A tryptophan on a surface helix is the most distinctive residue of this site on the target, an ATP-cone domain-containing protein from the Microgenomates group. All structures and effects on binding described here are computed, not measured.

Target sequence: MNLQVIKRDGSIEEYSEFKIIRVMIAAGLKPDKAQSLTHLITKLLKSNSPLRVSSLEIRDKVIQELKKIDKDVVNLYSWYEKTKE

Starting 73-residue minibinder: NNDENLSAAELRERMKILVLKNYKKWKRRKKRLKRALKEGIGDPKELIREIERAKRLIKQGRALLKKMFGVNV

Predicted structure:
């Protein structure tokens, strides 16, 4: 379970579901849903690239899945993630 | 300044601040675009398009503030 994240600046960090779950909860998703959705996203990311993923790929996948659930949550998540650029 | 150590509650407060800041920024930008259009400065077709974009973003930000944070602007 050692997926690596390539950040925009080129640095590398270990993939963390907790970081994703935390932002989803902050954006308004209930904790149980944030956890189950993040588990799904992790499986999807690993099936596409088992060792390495960019932070942008993570963001895009999260946005894609949140759009299916709640428009306001995805809008808030998107605004926040853009401030990191 | 490092979001990686913030709790979900702390991140939510930061999200509220960022949405409010962006709301105010787009209101100021809309005001400046309208002034430029009135004064004939720049391409009027592009200015009208940018004003409409600013209106949409202001409306979205206002709704987020009210719906997600209970803030009326």
């Amino acid at each position: 379970m050692n997926l690596q994240v390539i950040k925009r600046d080129g640095s590398i960090e270990e993939y963390s579901e907790f970081k994703i779950i935390r932002v989803m909860i902050a954006a308004g998703l209930k904790p149980d849903k944030a956890q189950s959705l993040t588990h799904l996203i992790t499986k999807l990311l690993k099936s596409n690239s088992p060792l390495r993923v960019s932070s942008l790929e993570i963001r895009d996948k999260v946005i894609q899945e949140l759009k299916k659930i709640d428009k306001d949550v995805v809008n808030l998540y998107s605004w926040y993630e853009k401030t990191k650029e | 300044n490092n979001d990686e150590n913030l709790s979900a509650a702390e991140l939510r407060e930061r999200m509220k601040i960022l949405v409010l800041k962006n709301y105010k920024k787009w209101k100021r930008r809309k005001k400046r675009l309208k002034r430029a259009l009135k004064e004939g400065i720049g391409d009027p077709k592009e200015l009208i398009r940018e004003i409409e974009r600013a209106k949409r973003l202001i409306k979205q930000g206002r709704a987020l503030l009210k719906k997600m944070f209970g803030v009326n602007v």

Initially, the binder's first helix lays Leu11, Met15 and Val19 across a largely nonpolar patch that includes target Ala26, Leu76, Trp79 and Tyr80. Its second helix meets target Asp72, Asn75 and Trp79, while its N-terminal loop reaches target Arg22.

Predicted affinity after mutating binder valine 19 to isoleucine is greatly improved. Both side chains rest against target Trp79, so the extra carbon plausibly fills the space beside the ring more completely. The mutation is carried forward.

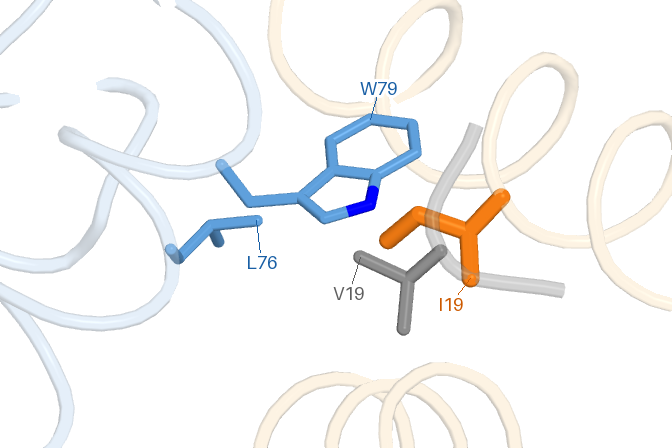
Valine 19 (gray) to isoleucine (orange), with target Leu76 and Trp79 in blue. In every panel, a dashed line is a polar contact in that particular model; the text counts only contacts that most of the models share.

For serine 7 to histidine with methionine 15 to isoleucine, binding is predicted to be worse. In the loop, His7 makes no lasting contact. The shorter, branched Ile15 keeps target Ala26 but trades Leu76 and Tyr80 for Arg22 as the binder repositions. Lost reach may be responsible, although the two mutations are not separated.

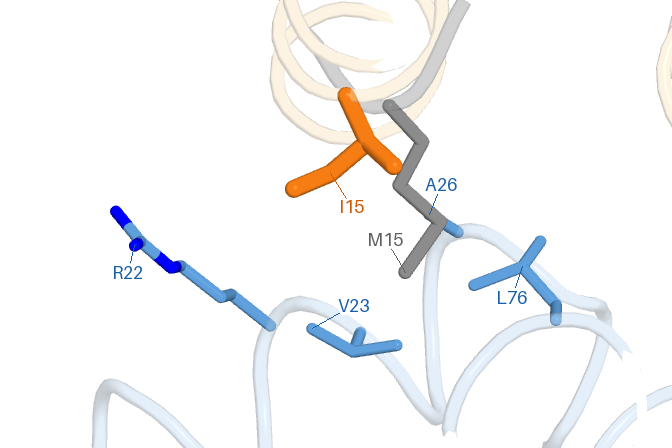
Methionine 15 to isoleucine near target Arg22, Val23, Ala26 and Leu76, with the old binder superposed on the new pose.

The methionine 15 to asparagine variant is expected to bind far less avidly than the best design so far. Asn15 touches only target Ala26, and the binder moves, breaking its Asp3 hydrogen bonds. Like isoleucine, asparagine appears too short to reach target Leu76 and Tyr80, and its polar amide probably suits this patch poorly.

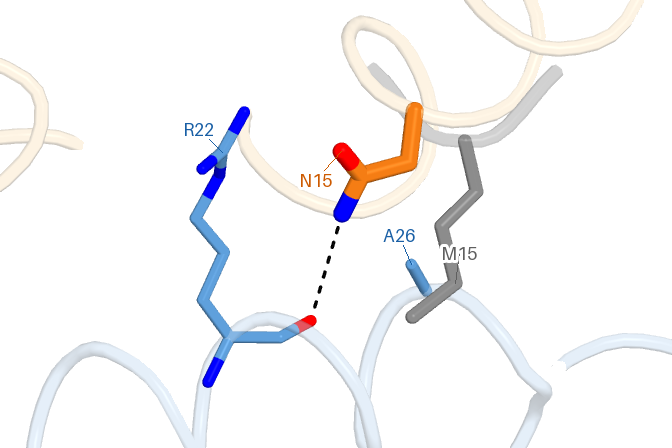
Methionine 15 to asparagine, superposed, with target Arg22 and Ala26.

Modelled affinity following leucine 11 to proline decreases. Leu11 contacts target Arg22, Val23, Ala26 and Tyr80, whereas proline, in an altered pose, meets only Ile25 and Ala26. Proline offers less surface and, lacking a backbone amide hydrogen, may also disturb the first helix.

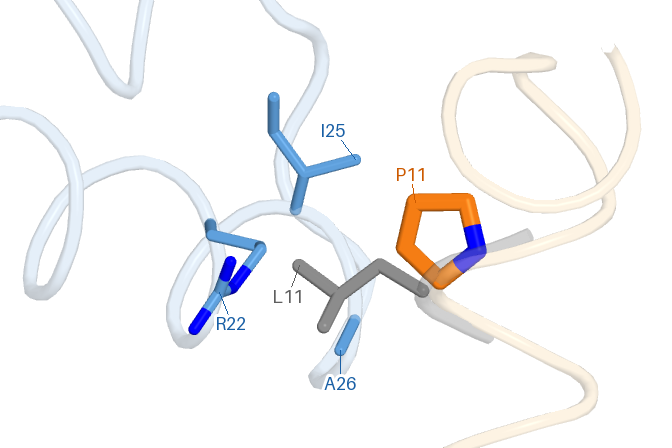
Leucine 11 to proline, superposed, with target Arg22, Ile25 and Ala26.

Predicted affinity after leucine 11 to phenylalanine is sharply reduced. The ring keeps target Arg22 and finds Phe18 and Ile25, but leaves Val23, Ala26 and Tyr80 as the binder resettles. With both smaller and larger replacements faring worse, shape seems to matter here as well as hydrophobicity.

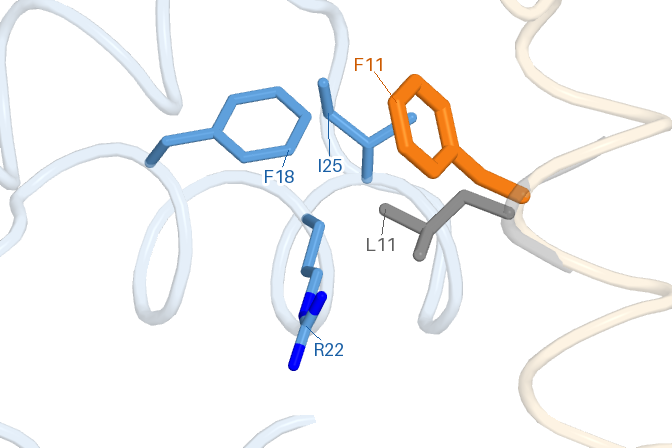
Leucine 11 to phenylalanine, superposed, with target Phe18, Arg22 and Ile25.

For asparagine 5 to tryptophan with arginine 12 to methionine, much weaker binding is expected. The loop tryptophan merely grazes target Ile21 and Ile25 in a displaced pose. On the first helix, Met12 stays against target Ala26 but cannot donate arginine's hydrogen bond to its backbone, a plausible cost, though either mutation could contribute.

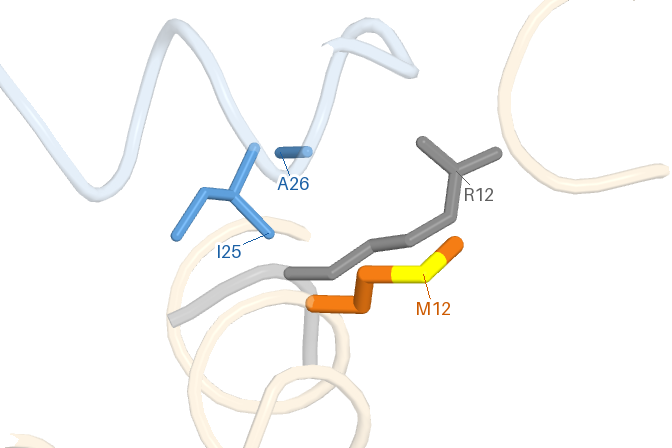
Arginine 12 to methionine, superposed, with target Ile25 and Ala26.

The isoleucine 19 to threonine variant is predicted to bind far less avidly than the best design so far. Threonine still touches target Trp79, but is smaller and brings a hydroxyl into nonpolar surroundings. Taken with valine, this suggests that the position rewards nonpolar surface against the indole ring.

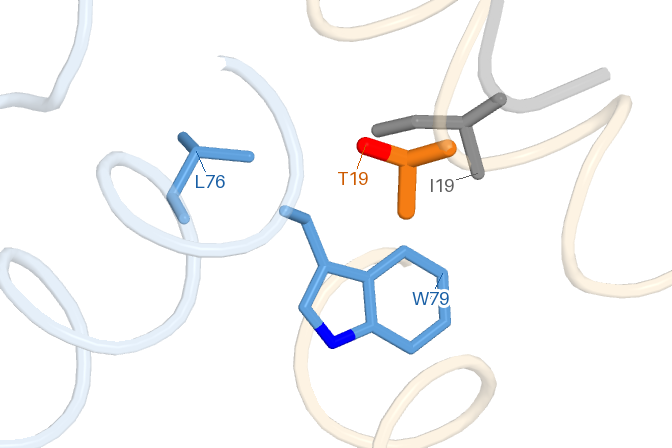
Isoleucine 19 to threonine, with target Leu76 and Trp79.

Computed affinity following leucine 6 to phenylalanine and arginine 12 to phenylalanine decreases steeply. Beforehand, the backbone of binder Leu6 hydrogen-bonds to target Arg22, and binder Arg12 to the backbone of target Ala26. The variant cannot be placed reliably on the target, so no new contacts can explain the result.

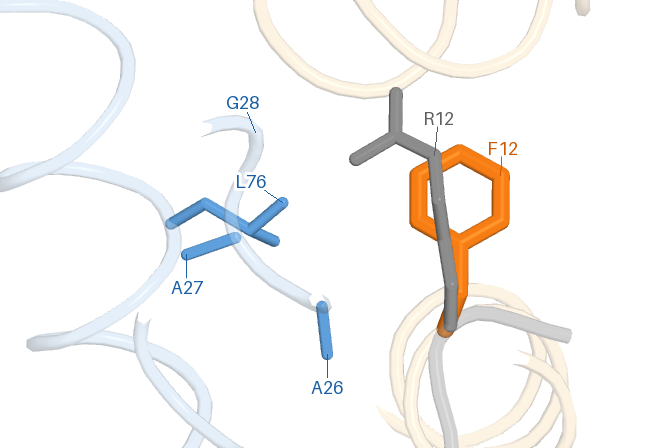
Arginine 12 to phenylalanine, with target Ala26, Ala27, Gly28 and Leu76.

Predicted affinity after isoleucine 19 to threonine with lysine 67 to arginine is greatly reduced. On the second helix, Arg67 preserves lysine's salt bridge to target Asp72 but not its close packing, while Thr19 only brushes target Leu76 and Trp79. Threonine alone already gives a large loss, and arginine does not rescue it.

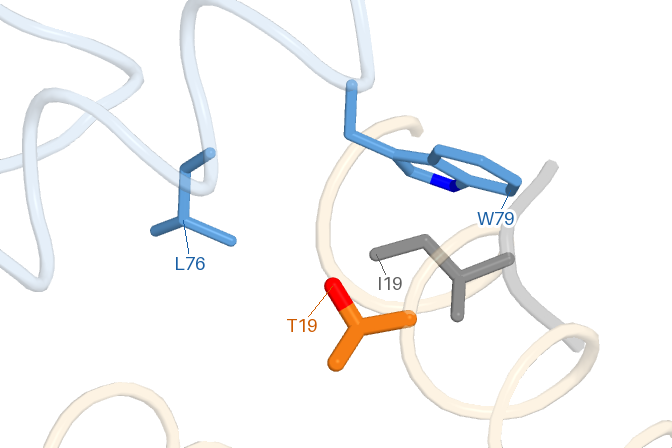
Isoleucine 19 to threonine beside target Leu76 and Trp79.

For aspartate 3 to glutamate with methionine 68 to glutamine, binding is predicted to be better. The longer Glu3 exchanges hydrogen bonds with target Arg22 and Tyr80 for a salt bridge to Arg22. On the second helix, Gln68 retains methionine's contacts with target Asp72 and Leu76, and its amide adds a hydrogen bond to the Asp72 backbone. The binder also repositions, letting its Arg12 bond to the backbone of target Ala27. Either mutation may account for the gain, and both are carried forward alongside Ile19.

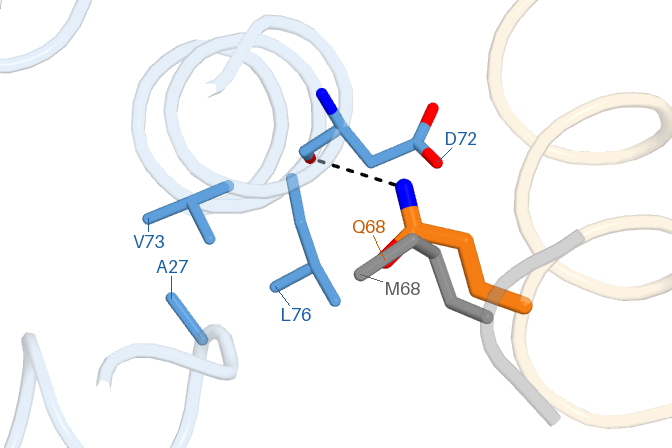
Methionine 68 to glutamine, with target Ala27, Asp72, Val73 and Leu76.

The variant combining glycine 61 to alanine and leucine 64 to isoleucine is expected to bind less avidly than the best design so far. On the second helix, Ile64 keeps leucine's partners, target Asn75, Leu76 and Trp79, while Ala61 loses glycine's faint contact with Trp79. The cost may lie in a changed pose, which separates binder Arg12 from target Ala27.

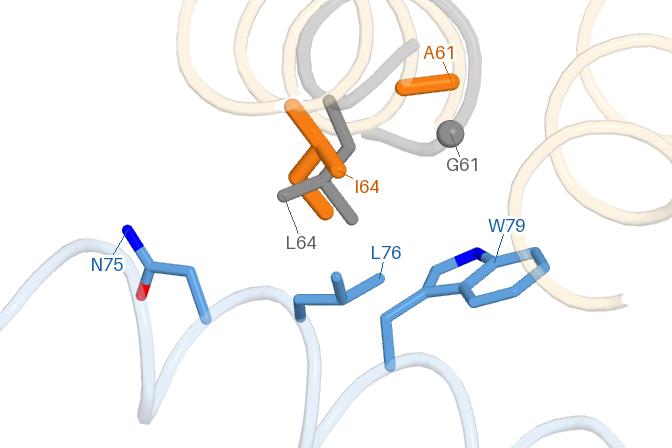
Leucine 64 to isoleucine and glycine 61 to alanine, with target Asn75, Leu76 and Trp79.

Modelled affinity following alanine 8 to glutamate is about the same. At the start of the first helix, alanine scarcely reaches target Ile25, whereas glutamate lies against Ile25 and Pro31. This peripheral contact apparently adds little, and the mutation is not kept.

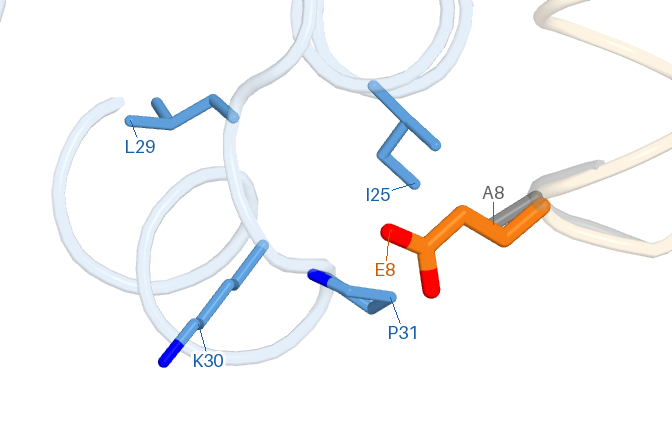
Alanine 8 to glutamate, with target Ile25, Leu29, Lys30 and Pro31.

Predicted affinity after arginine 53 to methionine is essentially unchanged. This second-helix arginine only skims target Lys82, and methionine finds no stable partner, so there seems little to gain or lose. Arginine stays.

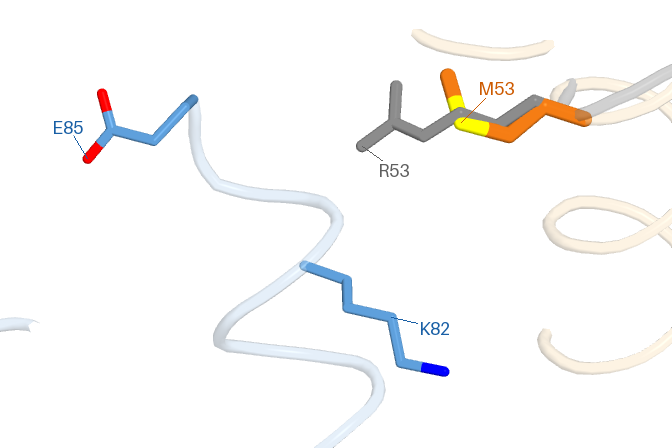
Arginine 53 to methionine, with target Lys82 and Glu85.

For leucine 18 to arginine, binding is expected to be worse. On the first helix, arginine keeps leucine's contact with target Tyr80, adds Trp79 and Lys84, and hydrogen-bonds to Thr83. However, the binder moves, and its Leu11 leaves target Arg22 and Ile25. Such losses, perhaps with repulsion from target Lys84, may outweigh the local gains.

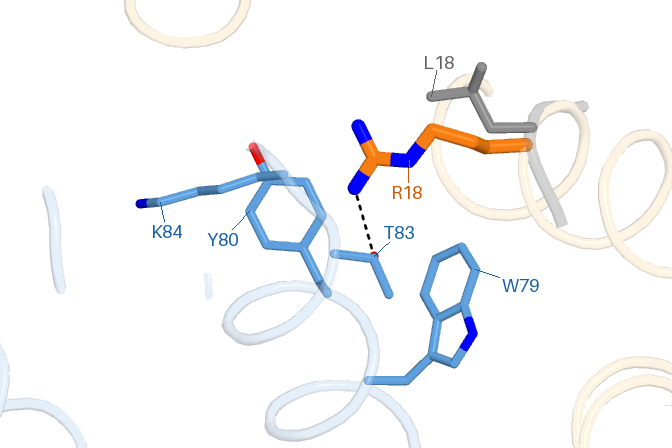
Leucine 18 to arginine, superposed, with target Trp79, Tyr80, Thr83 and Lys84.

The variant pairing isoleucine 41 to glycine with glycine 61 to alanine is predicted to bind less avidly than the best design so far. Position 41, in the loop between the helices, engages the target neither before nor after, and Ala61 again loses the slight contact with target Trp79. Both Ala61 variants sit differently and fare worse, but neither isolates that mutation, and direct contacts explain little.

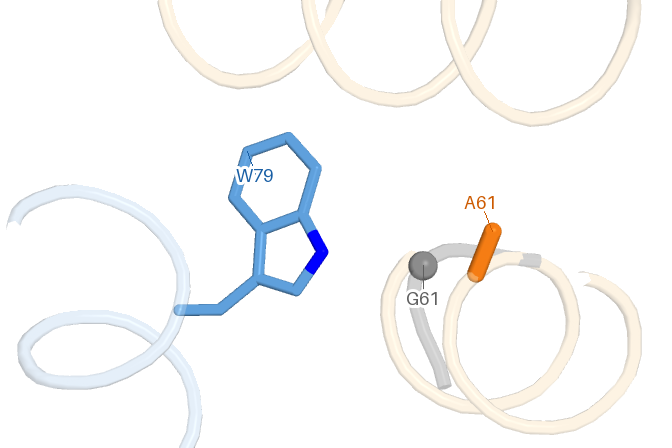
Glycine 61 to alanine, with target Trp79.

Computed affinity following alanine 9 to glutamate and glutamate 46 to lysine is roughly maintained. These positions, one on each helix, lack persistent target contacts before and after, which probably explains their tolerance of altered charge. Neither mutation is kept.

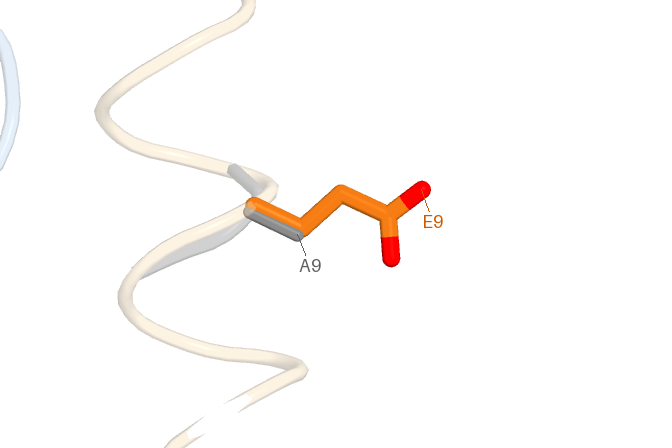
Alanine 9 to glutamate, with no target residue near enough to draw.

Predicted affinity after tryptophan 26 to tyrosine is reduced. On the first helix, Trp26 leans on target Thr83 and hydrogen-bonds to its backbone. Tyrosine does neither, and the binder reorients, suggesting that a phenol cannot reproduce the indole's geometry here.

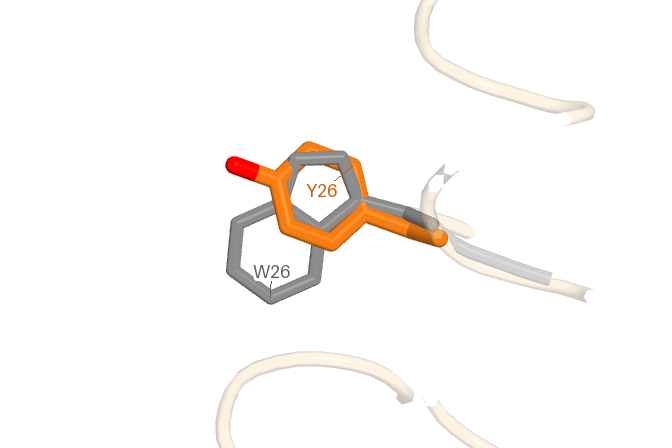
Tryptophan 26 to tyrosine, superposed, with no target residue near enough to draw.

For leucine 64 to tryptophan, much weaker binding is expected. The indole keeps target Asn75, Leu76 and Trp79 and adds Asp72, yet binder Leu11 loses target Ala26 and binder Arg12 loses target Ala27. Extra bulk on the second helix may compromise the seating of the first.

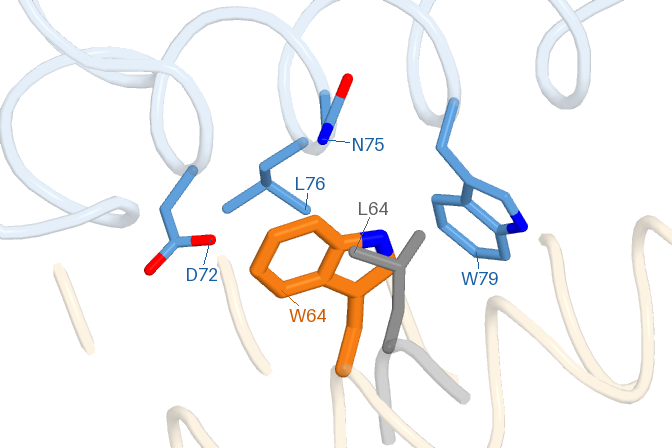
Leucine 64 to tryptophan, with target Asp72, Asn75, Leu76 and Trp79.

The best design overall combines aspartate 3 to glutamate, valine 19 to isoleucine and methionine 68 to glutamine. Its interface is confidently modelled, and it is predicted to bind far better than the starting design.

Final sequence: NNEENLSAAELRERMKILILKNYKKWKRRKKRLKRALKEGIGDPKELIREIERAKRLIKQGRALLKKQFGVNV

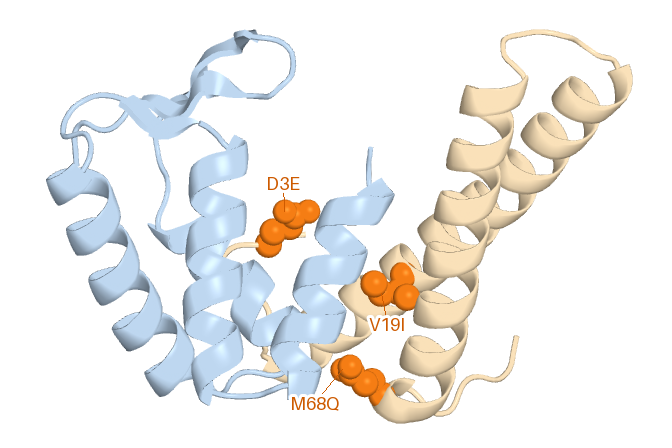
The final complex, with the target pale blue, the binder pale orange and side chains that differ from the start as orange spheres.

Against this target, the predictions favor a closely fitted nonpolar core. Isoleucine at binder position 19, against target Trp79, is the clearest single gain. Position 15 suits a long, flexible methionine spanning target Ala26, Leu76 and Tyr80, while positions 11, 18 and 64 fare best with leucine among the residues tried.

Around that core, they favor hydrogen-bond donors that reach the target's backbone: binder Arg12 to Ala26 and Ala27, binder Trp26 to Thr83, and binder Gln68 to Asp72. Salt bridges join binder Glu3 to target Arg22 and binder Lys67 to target Asp72. Of these positions, only 26 is tested alone.

The predictions disfavor short polar residues at 15 and 19, proline at 11, large aromatics at 11 and 64, arginine at 18 and, less certainly, replacing Gly61. Added contacts appear to bring no benefit when they lie at the rim or unseat the rest of the interface.